# A minibinder against a Robinsoniella flavodoxin-like domain-containing protein

Target sequence: MKVSILYDSQTGNTKMLADTIYNSVRNLVDVMFCGNAVDAKSDEITDSEIIFLGFWTDKGQCSDKLKGVLPMLGGKKIALFGTAGFEGSEEYFQKILSGVKAALPQDCQVEGNYMCTGQMPVSVRKRYEGMQEKGMPQADALIRNFDQALGHPDEEDLIGVKKFALSMIRS

Starting binder: NSLSGLEEIYRALESMSEEEFQKFAKKFPELFADEDGDYDFEEDEEDFEKDIEEFQDLLKKYGQ

Folding the sequences together gives this model.
């Protein structure tokens, strides 16, 4: 089995998941490419049976940088993984995943998905603190969510993405 | 209960259609980004206060 791991990562959260996928499967499958999606070559994608596609949550979907690569994935089986800073319900994660799936070529088949919390940059906390100063009722809860996301992806998140990766190559 | 303050936001998110959710996330990227980097805290205070009011109105509309 040949696989590739393509991701976009701004602050390293998604890269941590991608590195864990790589380390989990590298002795079980032939990894054609693992890196930033913009660096992947067409033959690496064509030769891969499964593409692990990694995103960070950008305005409820993937980044524009990642969207620019998605047309290269026509006809591929996709194992989708991502991070989000706002810890939410399964329904929230499914709304994000739905937006990312809508950006894929229609003939792609998403074989599975995995999402976990990722820590947010300090600029987000500063924005929440500004909201707190202006008396926004939700600001304290947003700051608590920011603080609870620190250190994510954590060990349990990485165990989860390992299980996901192994399940994707088993089929 | 550390998550009780977010319950209003979660209820609003659960009430939204896919299209409404994407529109909301574009207006308030700081609420949904884990790797967002482009906040300018020196923007016009009037615009910032307007954004907070719009956010409250949207929560009221969807969060009930």
């Amino acid at each position: 089995m040949k696989v590739s791991i393509l991701y976009d990562s701004q602050t390293g959260n998604t890269k941590m998941l991608a590195d864990t996928i790589y380390n989990s499967v590298r002795n079980l499958v032939d990894v054609m490419f693992c890196g930033n999606a913009v660096d992947a070559k067409s033959d690496e994608i064509t030769d891969s049976e499964i593409i692990f596609l990694g995103f960070w949550t950008d305005k409820g979907q993937c980044s524009d940088k990642l969207k620019g690569v998605l047309p290269m994935l026509g006809g591929k089986k996709i194992a989708l993984f991502g991070t989000a800073g706002f810890e939410g319900s399964e329904e929230y994660f499914q709304k994000i995943l739905s937006g990312v799936k809508a950006a894929l070529p229609q003939d792609c088949q998403v074989e599975g998905n995995y999402m976990c919390t990722g820590q947010m940059p300090v600029s987000v906390r500063k924005r929440y603190e500004g909201m707190q100063e202006k008396g926004m009722p939700q600001a304290d809860a947003l700051i608590r969510n920011f603080d609870q996301a620190l250190g994510h992806p954590d060990e349990e998140d990485l165990i989860g993405v390992k299980k996901f990766a192994l399940s994707m190559i088993r089929s | 209960n550390s998550l009780s303050g977010l319950e209003e936001i979660y209820r609003a998110l659960e009430s939204m259609s896919e299209e409404e959710f994407q529109k909301f996330a574009k207006k308030f990227p700081e609420l949904f980004a884990d790797e967002d980097g482009d906040y300018d805290f020196e923007e016009d205070e009037e615009d910032f206060e307007k954004d907070i009011e719009e956010f409250q109105d949207l929560l009221k509309k969807y969060g009930q």

All structures and binding effects described here are computed estimates, and only experiments could confirm them.

## Helix 3 and the central loop

The first variant changed the binder's E to R at position 14, E to P at 43 and I to R at 52. E14 lay against the target's like-charged E91, E43 had no steady partner, and I52 packed against the target's M131, K134 and M136. The predicted effect on binding was detrimental, so the starting design remained the template, the best design so far on which each variant was built. R14 formed a salt bridge with E91, but R52 traded its packing for a hydrogen bond to the target's G135 backbone. Losing a hydrophobic side chain between two methionines may have outweighed the improved charge pairing.

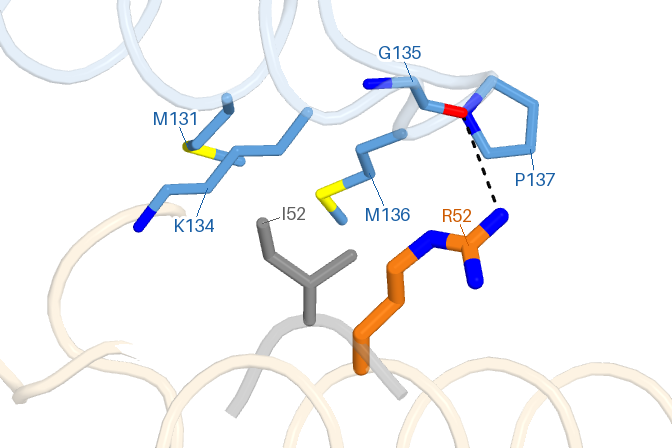
I to R at position 52 beside M131, K134 and M136, with the old side chain gray, the new one orange and target residues blue. In every panel, a dashed line is a polar contact in that particular model; a bond that most other predictions lack is treated as absent in the text.

Next came D to P at position 36 and G to A at 37. D36 only grazed the target's W56, P121 and S123, and G37 made no lasting contact. The pair probably left the binder holding the target just as tightly, by the prediction, and was not kept. P36 settled against the target's P121 and V124, while A37 brushed Q10 and T11, apparently too little to matter.

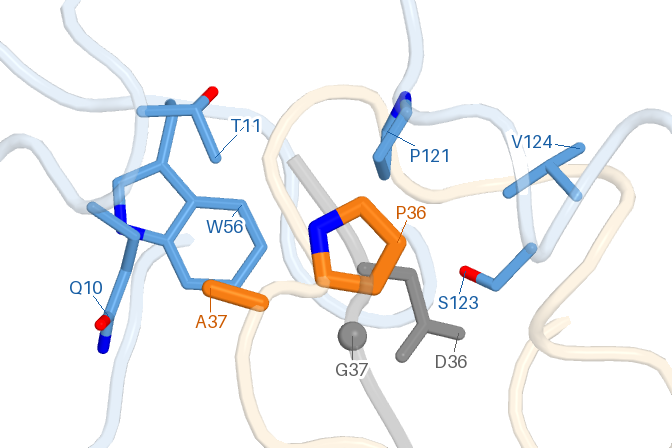
D to P at position 36 and G to A at 37, near the target's Q10, T11, P121 and V124.

Another variant combined K to H at position 26 with E to D at 30. K26 skimmed the target's K59 and Q61; E30 packed against R127, Y128 and M131 and formed a salt bridge with R127. This binder was expected to bind about as avidly as the template, which stayed. H26 leaned on K59, and the shorter D30 kept only R127. The binder's L31 took over the Y128 and M131 contacts, which may have compensated.

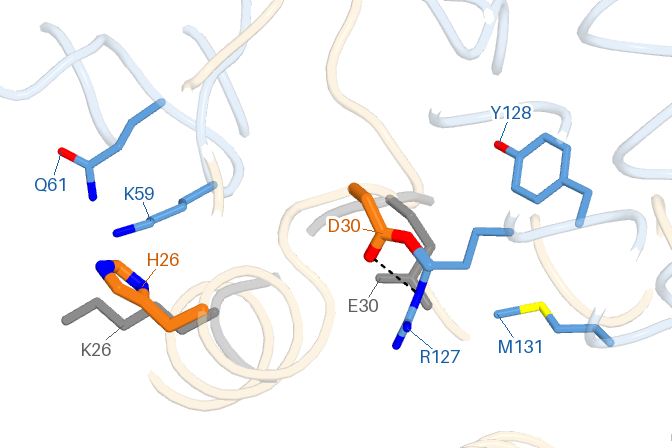
E to D at position 30 and K to H at 26, with the target's K59, R127, Y128 and M131.

E to Q at position 18 was then tried with E to M at 35 and F to T at 55. E18 lay loosely by the target's K95, and F55 rested on its M136. E35 hydrogen-bonded to the target's backbone from Q10 to N13 and to the T11 side chain. Together the substitutions weakened the modelled interaction and were dropped. Q18 engaged K95 and T55 still reached M136, but M35 merely packed against T11 and P121. In flavodoxins this loop normally cradles the cofactor's phosphate. A carboxylate suits such a row of backbone amides, and methionine likely could not replace it.

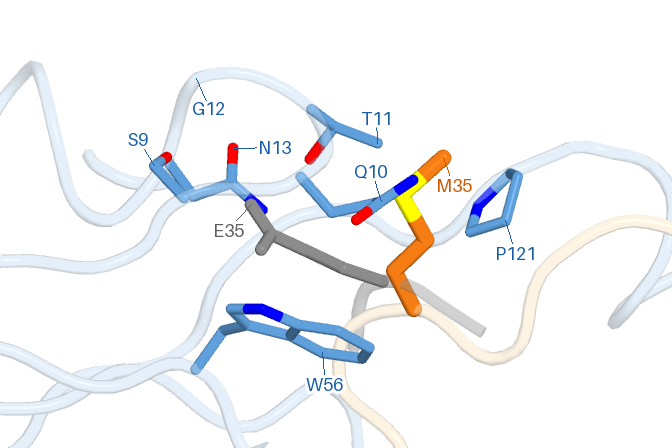
E to M at position 35, beside the target's S9 to N13 loop, W56 and P121.

The following variant had L to S at position 6 and A to F at 33. L6 packed against the target's F86 and A141, while A33 lightly touched T57, G85 and M120. The computed effect was unfavorable, and the template stood. F33 found the target's W56 and V124 and a backbone hydrogen bond to G85, but S6 hardly reached its partners. Either lost hydrophobic cover on F86 or added bulk in the loop could have been responsible.

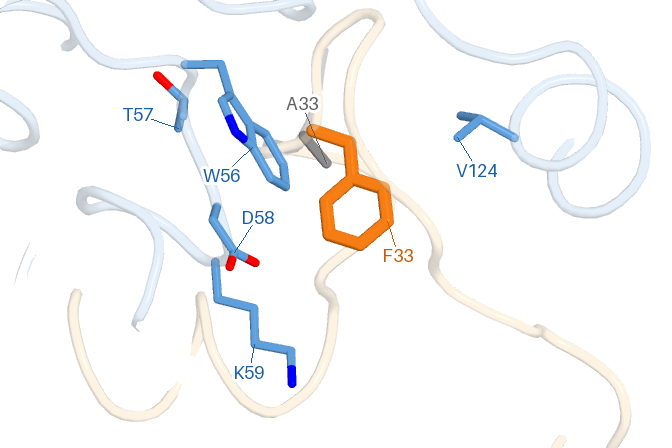
A to F at position 33, near the target's W56, T57 and V124.

D to E at position 36, a residue at the fringe of the target's W56, P121 and S123, was paired with F to M at 41, which packed against S123 and R127. Predicted binding stayed about as tight, and neither was adopted. E36 gained a hydrogen bond to S123 while M41 lost steady contact, so a small gain and loss may have cancelled.

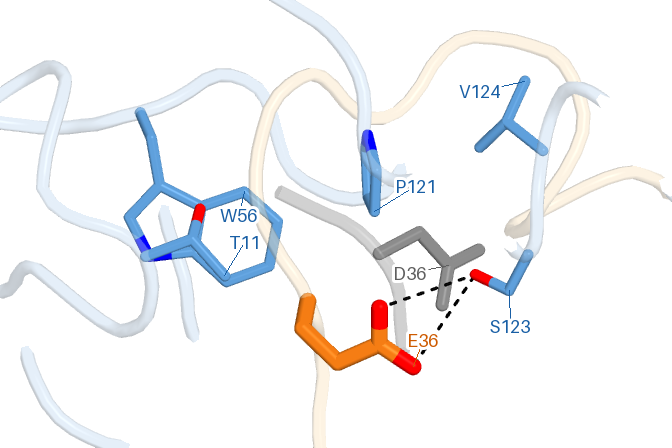
D to E at position 36, with the target's W56, P121 and S123.

F to Y at position 21 came with E to M at 35. F21 lay against the target's G60 and K95, and E35 sat in its Q10 to N13 loop. This binder was predicted to bind less avidly than the template and was set aside. Y21 kept only K95, and M35 again lost the hydrogen bonds. Both M35 variants had now fallen short, which pointed to the glutamate, though neither tested it alone.

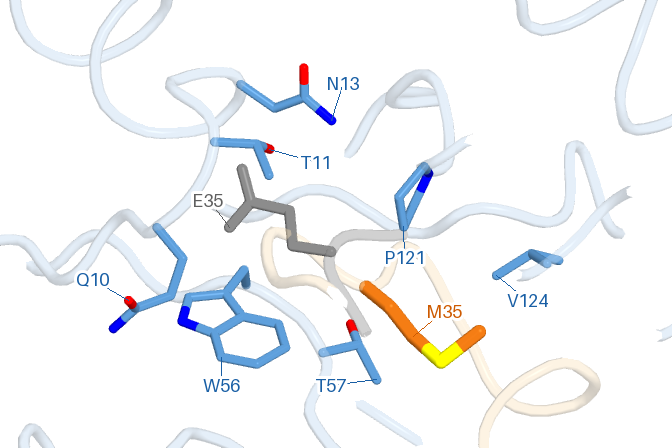
E to M at position 35, among the target's Q10, T11, N13, T57 and P121.

## The loop around position 34

One variant carried L to Y at position 31, D to E at 34 and Q to M at 56. L31 touched the target's L142, D34 nestled against T83, A84 and G118 with hydrogen bonds to the first two, and Q56 hydrogen-bonded to Q138. The substitutions greatly weakened the predicted interaction and were discarded. The binder could no longer be placed reliably, so there were no new contacts to interpret. Crowding by the larger loop residues was one possibility.

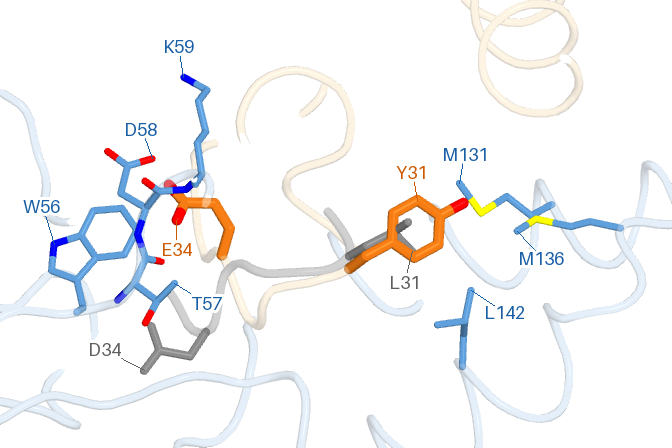
D to E at position 34 and L to Y at 31, laid onto the template's pose near the target's W56, T57, M131 and L142.

Then came E to M at position 30 and D to S at 34, replacing the acid that paired with the target's R127 and the one tucked against T83 and A84. The predicted effect was favorable, and this variant became the template. M30 gave up the salt bridge but packed against the target's V124 as well as R127, Y128 and M131. S34 kept a hydrogen bond to T83 and added others to N13 and the T57 backbone. Methionine plausibly suited that largely nonpolar surface, and serine could hydrogen-bond without burying a charge, but their shares could not be separated.

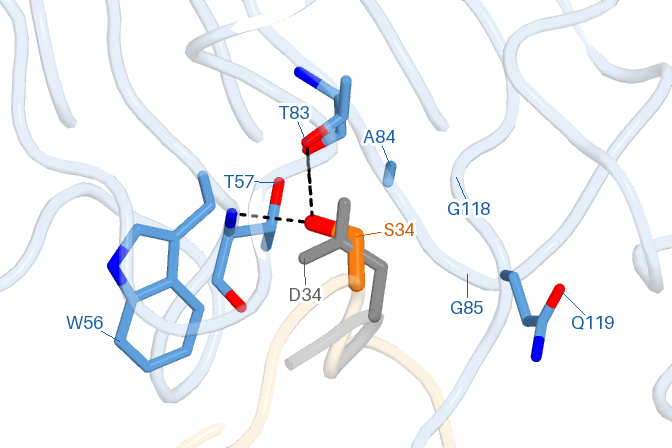
D to S at position 34, with the target's T57, T83, A84 and G118.

L to I at position 13 and F to L at 55 altered residues resting on the target's Y92 and M136, respectively. The pair probably tightened binding, according to the computation, and both were carried forward. I13 reached the target's K95 as well as Y92, L55 stayed on M136, and the binder's I52 regained its own M136 contact. The likely explanation was a better fit of shapes with hydrophobic character preserved.

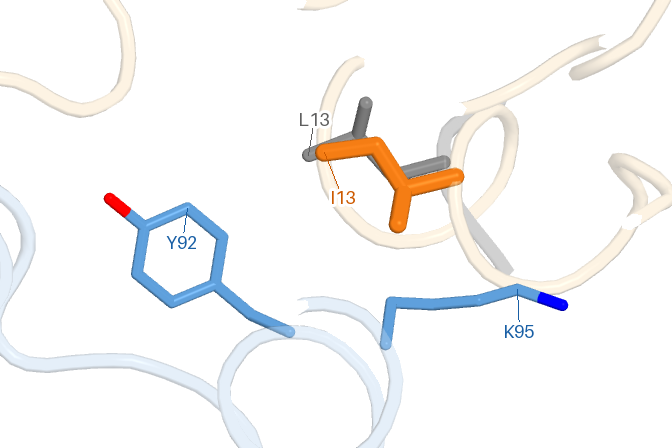
L to I at position 13, against the target's Y92 and K95.

The next variant introduced G to Q at position 5, L to M at 31 and S to F at 34. G5 was only just in reach of the target's Q138 and A141, L31 packed against F86 and L142, and S34 occupied the polar niche at T57 and T83. This binder was expected to bind far less avidly, and the template was retained. Q5 engaged the target's P137 and Q138, and M31 exchanged F86 for M136. F34 left the niche for G85 and V124, suggesting that there was no room for a ring.

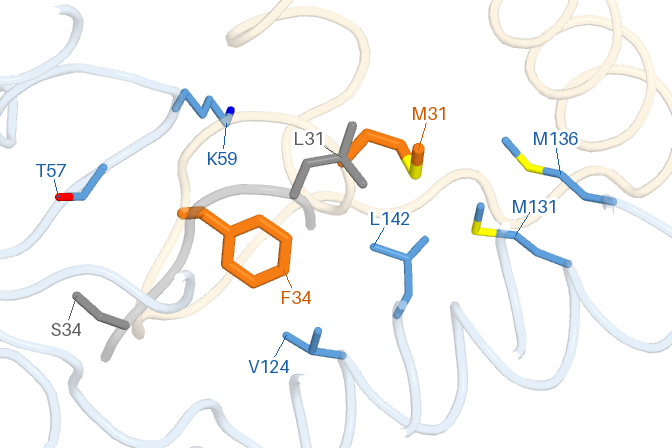
S to F at position 34 and L to M at 31, with the template laid onto the variant's pose near the target's T57, V124, M136 and L142.

I to L at position 13 and S to D at 34 restored two starting residues, where I13 had touched the target's Y92 and K95, and S34 its N13, T57 and T83. The reversal weakened the modelled interaction and was not kept. L13 no longer packed against K95, although its backbone bonded there. D34 remained well hydrogen-bonded, so any cost may have come from burying its charge. The result supported I13 and S34 as a pair without distinguishing them.

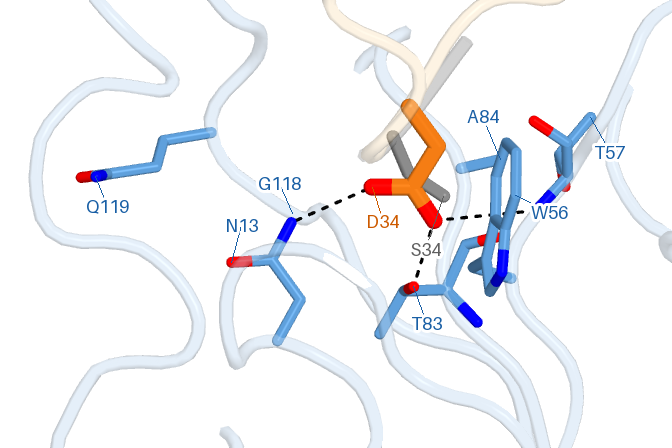
S to D at position 34, among the target's N13, W56, T57 and T83.

## The surface around the target's Y92 and K95

E to M at position 14 accompanied F to E at 21. E14 adjoined the target's E91, and F21 now packed against G60, K95 and I96. The computed effect was strongly detrimental, leaving the template unchanged. M14 moved to K95, and E21 formed a salt bridge with that lysine but abandoned G60 and I96. An ion pair was probably a poor substitute for the ring's packing.

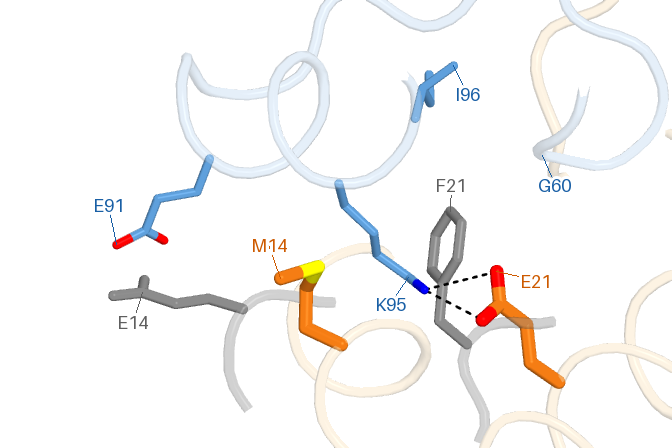
F to E at position 21 and E to M at 14, with the target's G60, E91, K95 and I96.

Y to L at position 10 was combined with S to N at 15 and E to D at 42. Y10 spread across the target's F86, G88, S89 and Y92 and hydrogen-bonded to the G88 backbone; the other two had no steady partners. The binder was predicted to hold the target more tightly and became the new template. L10 kept just G88 and Y92, N15 and D42 stayed clear, and the binder's I9 picked up the target's Q138. The contacts did not readily explain the gain.

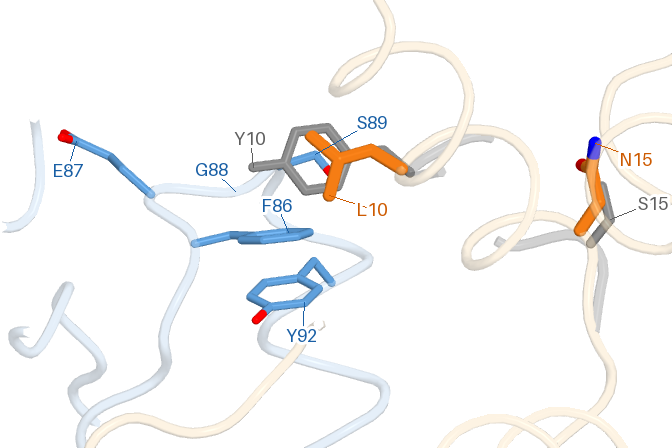
Y to L at position 10, beside the target's F86, G88, S89 and Y92.

F to E at position 21 returned with I to Y at 52. F21 covered the target's G60, K95 and I96, and I52 sat among M131, K134 and M136. Much less avid binding was expected than for the template, which was kept. E21 again made only the K95 salt bridge, while Y52 shifted to the target's M136 and P137. A large drop in both E21 variants implicated the missing phenylalanine, although tyrosine may have contributed here.

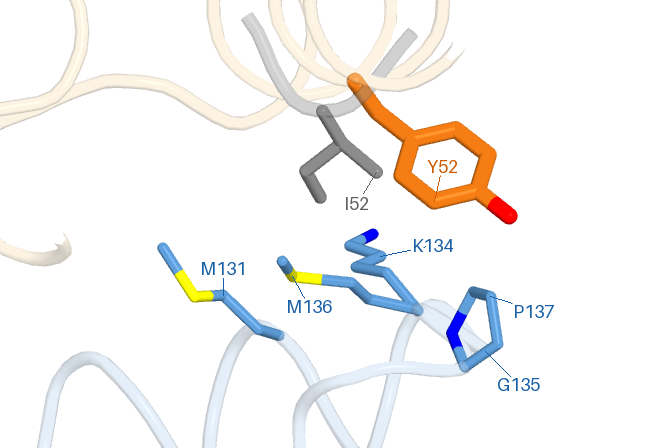
I to Y at position 52, near the target's M131, K134, M136 and P137.

## Position 32 and the flanking helices

F to L at position 32 was tried with F to D at 48. F32 packed among the target's T57, G60, Y92 and I96, its backbone bonded to G85, while F48 lay along R127, G130, M131 and K134. The substitutions sharply weakened the predicted interaction and were dropped. L32 touched K59, G60 and Y92 but lost T57, I96 and G85. D48 formed salt bridges with R127 and K134 yet left G130 and M131. Both rings seemed to supply packing that the smaller residues could not.

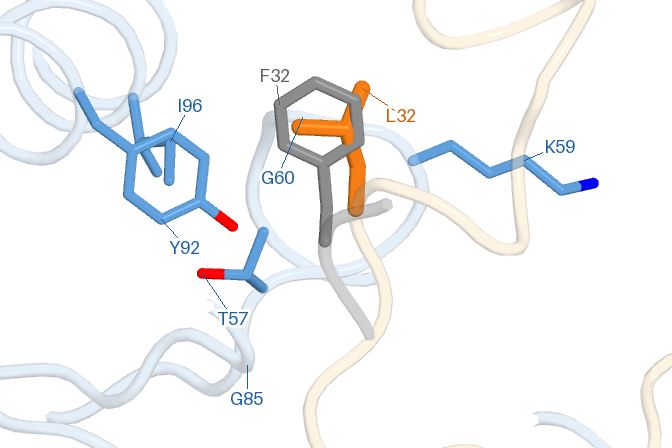
F to L at position 32, among the target's T57, K59, G60, Y92 and I96.

F to H at position 32, in that same pocket beside the target's Y92, came with E to R at 45, which had formed a salt bridge with its K134. The modelled effect was highly unfavorable, and the template stood. H32 made only glancing contacts, and R45, now the same charge as K134, had no steady partner. Histidine was probably too polar for the pocket, though the charge reversal could also have mattered.

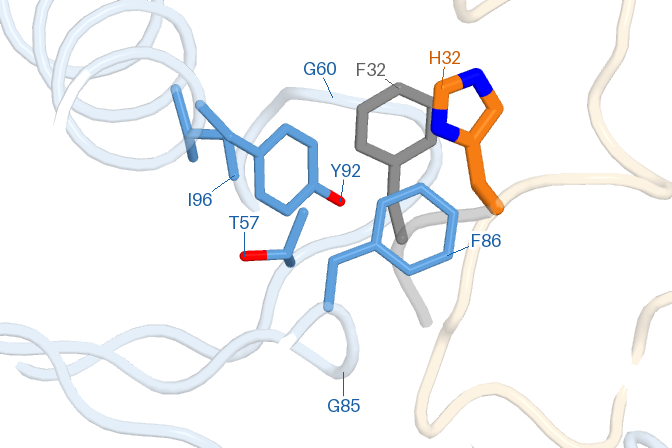
F to H at position 32, with the target's T57, G60, F86, Y92 and I96.

E to Q at position 14 and Q to N at 22 altered a residue lying against the target's E91 and one hydrogen-bonded to its Q61. Predicted binding was about as tight as before, and neither was adopted. Q14 stayed on E91, while the shorter N22 lost its contact. Either both changes mattered little, or relief of charge repulsion offset the lost bond.

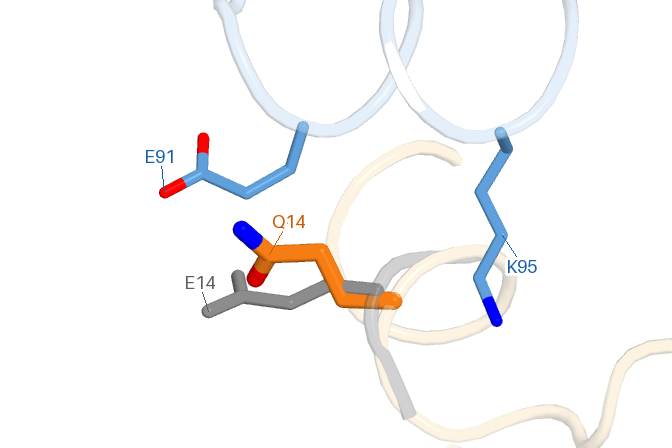
E to Q at position 14, beside the target's E91 and K95.

## What the target asks of a binder

The best design was the variant that introduced L10, N15 and D42 on top of M30, S34, I13 and L55. It was predicted to bind far better than the starting design, with a confidently modelled interface.

Final binder: NSLSGLEEILRAIENMSEEEFQKFAKKFPMLFASEDGDYDFDEDEEDFEKDIEELQDLLKKYGQ

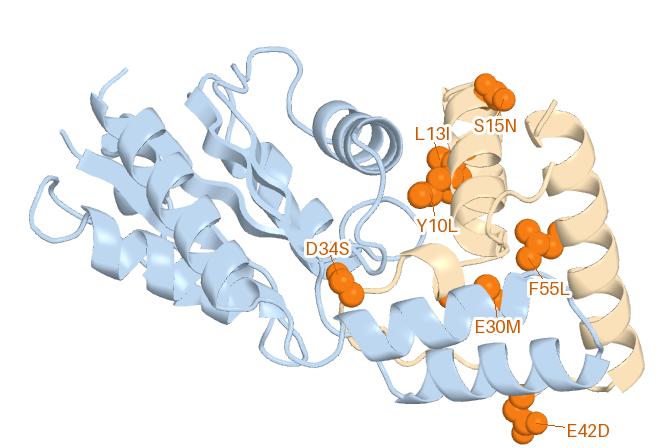
The whole final complex, with the target pale blue, the binder pale orange and side chains that differ from the start as orange spheres.

Although no substitution was tested alone, the predictions favored a central binder loop with methionine at 30 against the target's V124, Y128 and M131, leucine at 31 against F86 and L142, and phenylalanine at 32 against Y92 and I96. They favored a small, neutral hydrogen-bonding residue at 34 beside the target's T83, and glutamate at 35 facing the backbone of Q10 to N13.

On the flanks, they favored hydrophobic side chains: the binder's L6, L10, I13 and F21 over the target's F86, Y92, K95 and I96, and its F48, I52 and L55 along M131 and M136. Binder acids at 45, 49 and 51 complemented the target's K134 and R127, while positions 26, 36 and 37 appeared tolerant.

The predictions argued against enlarging position 34, replacing E35 with a nonpolar residue, or shrinking F32 or making it polar. They also disfavored trading packed hydrophobic residues at 21, 48 or 52 for charged ones, even where a new salt bridge or hydrogen bond formed.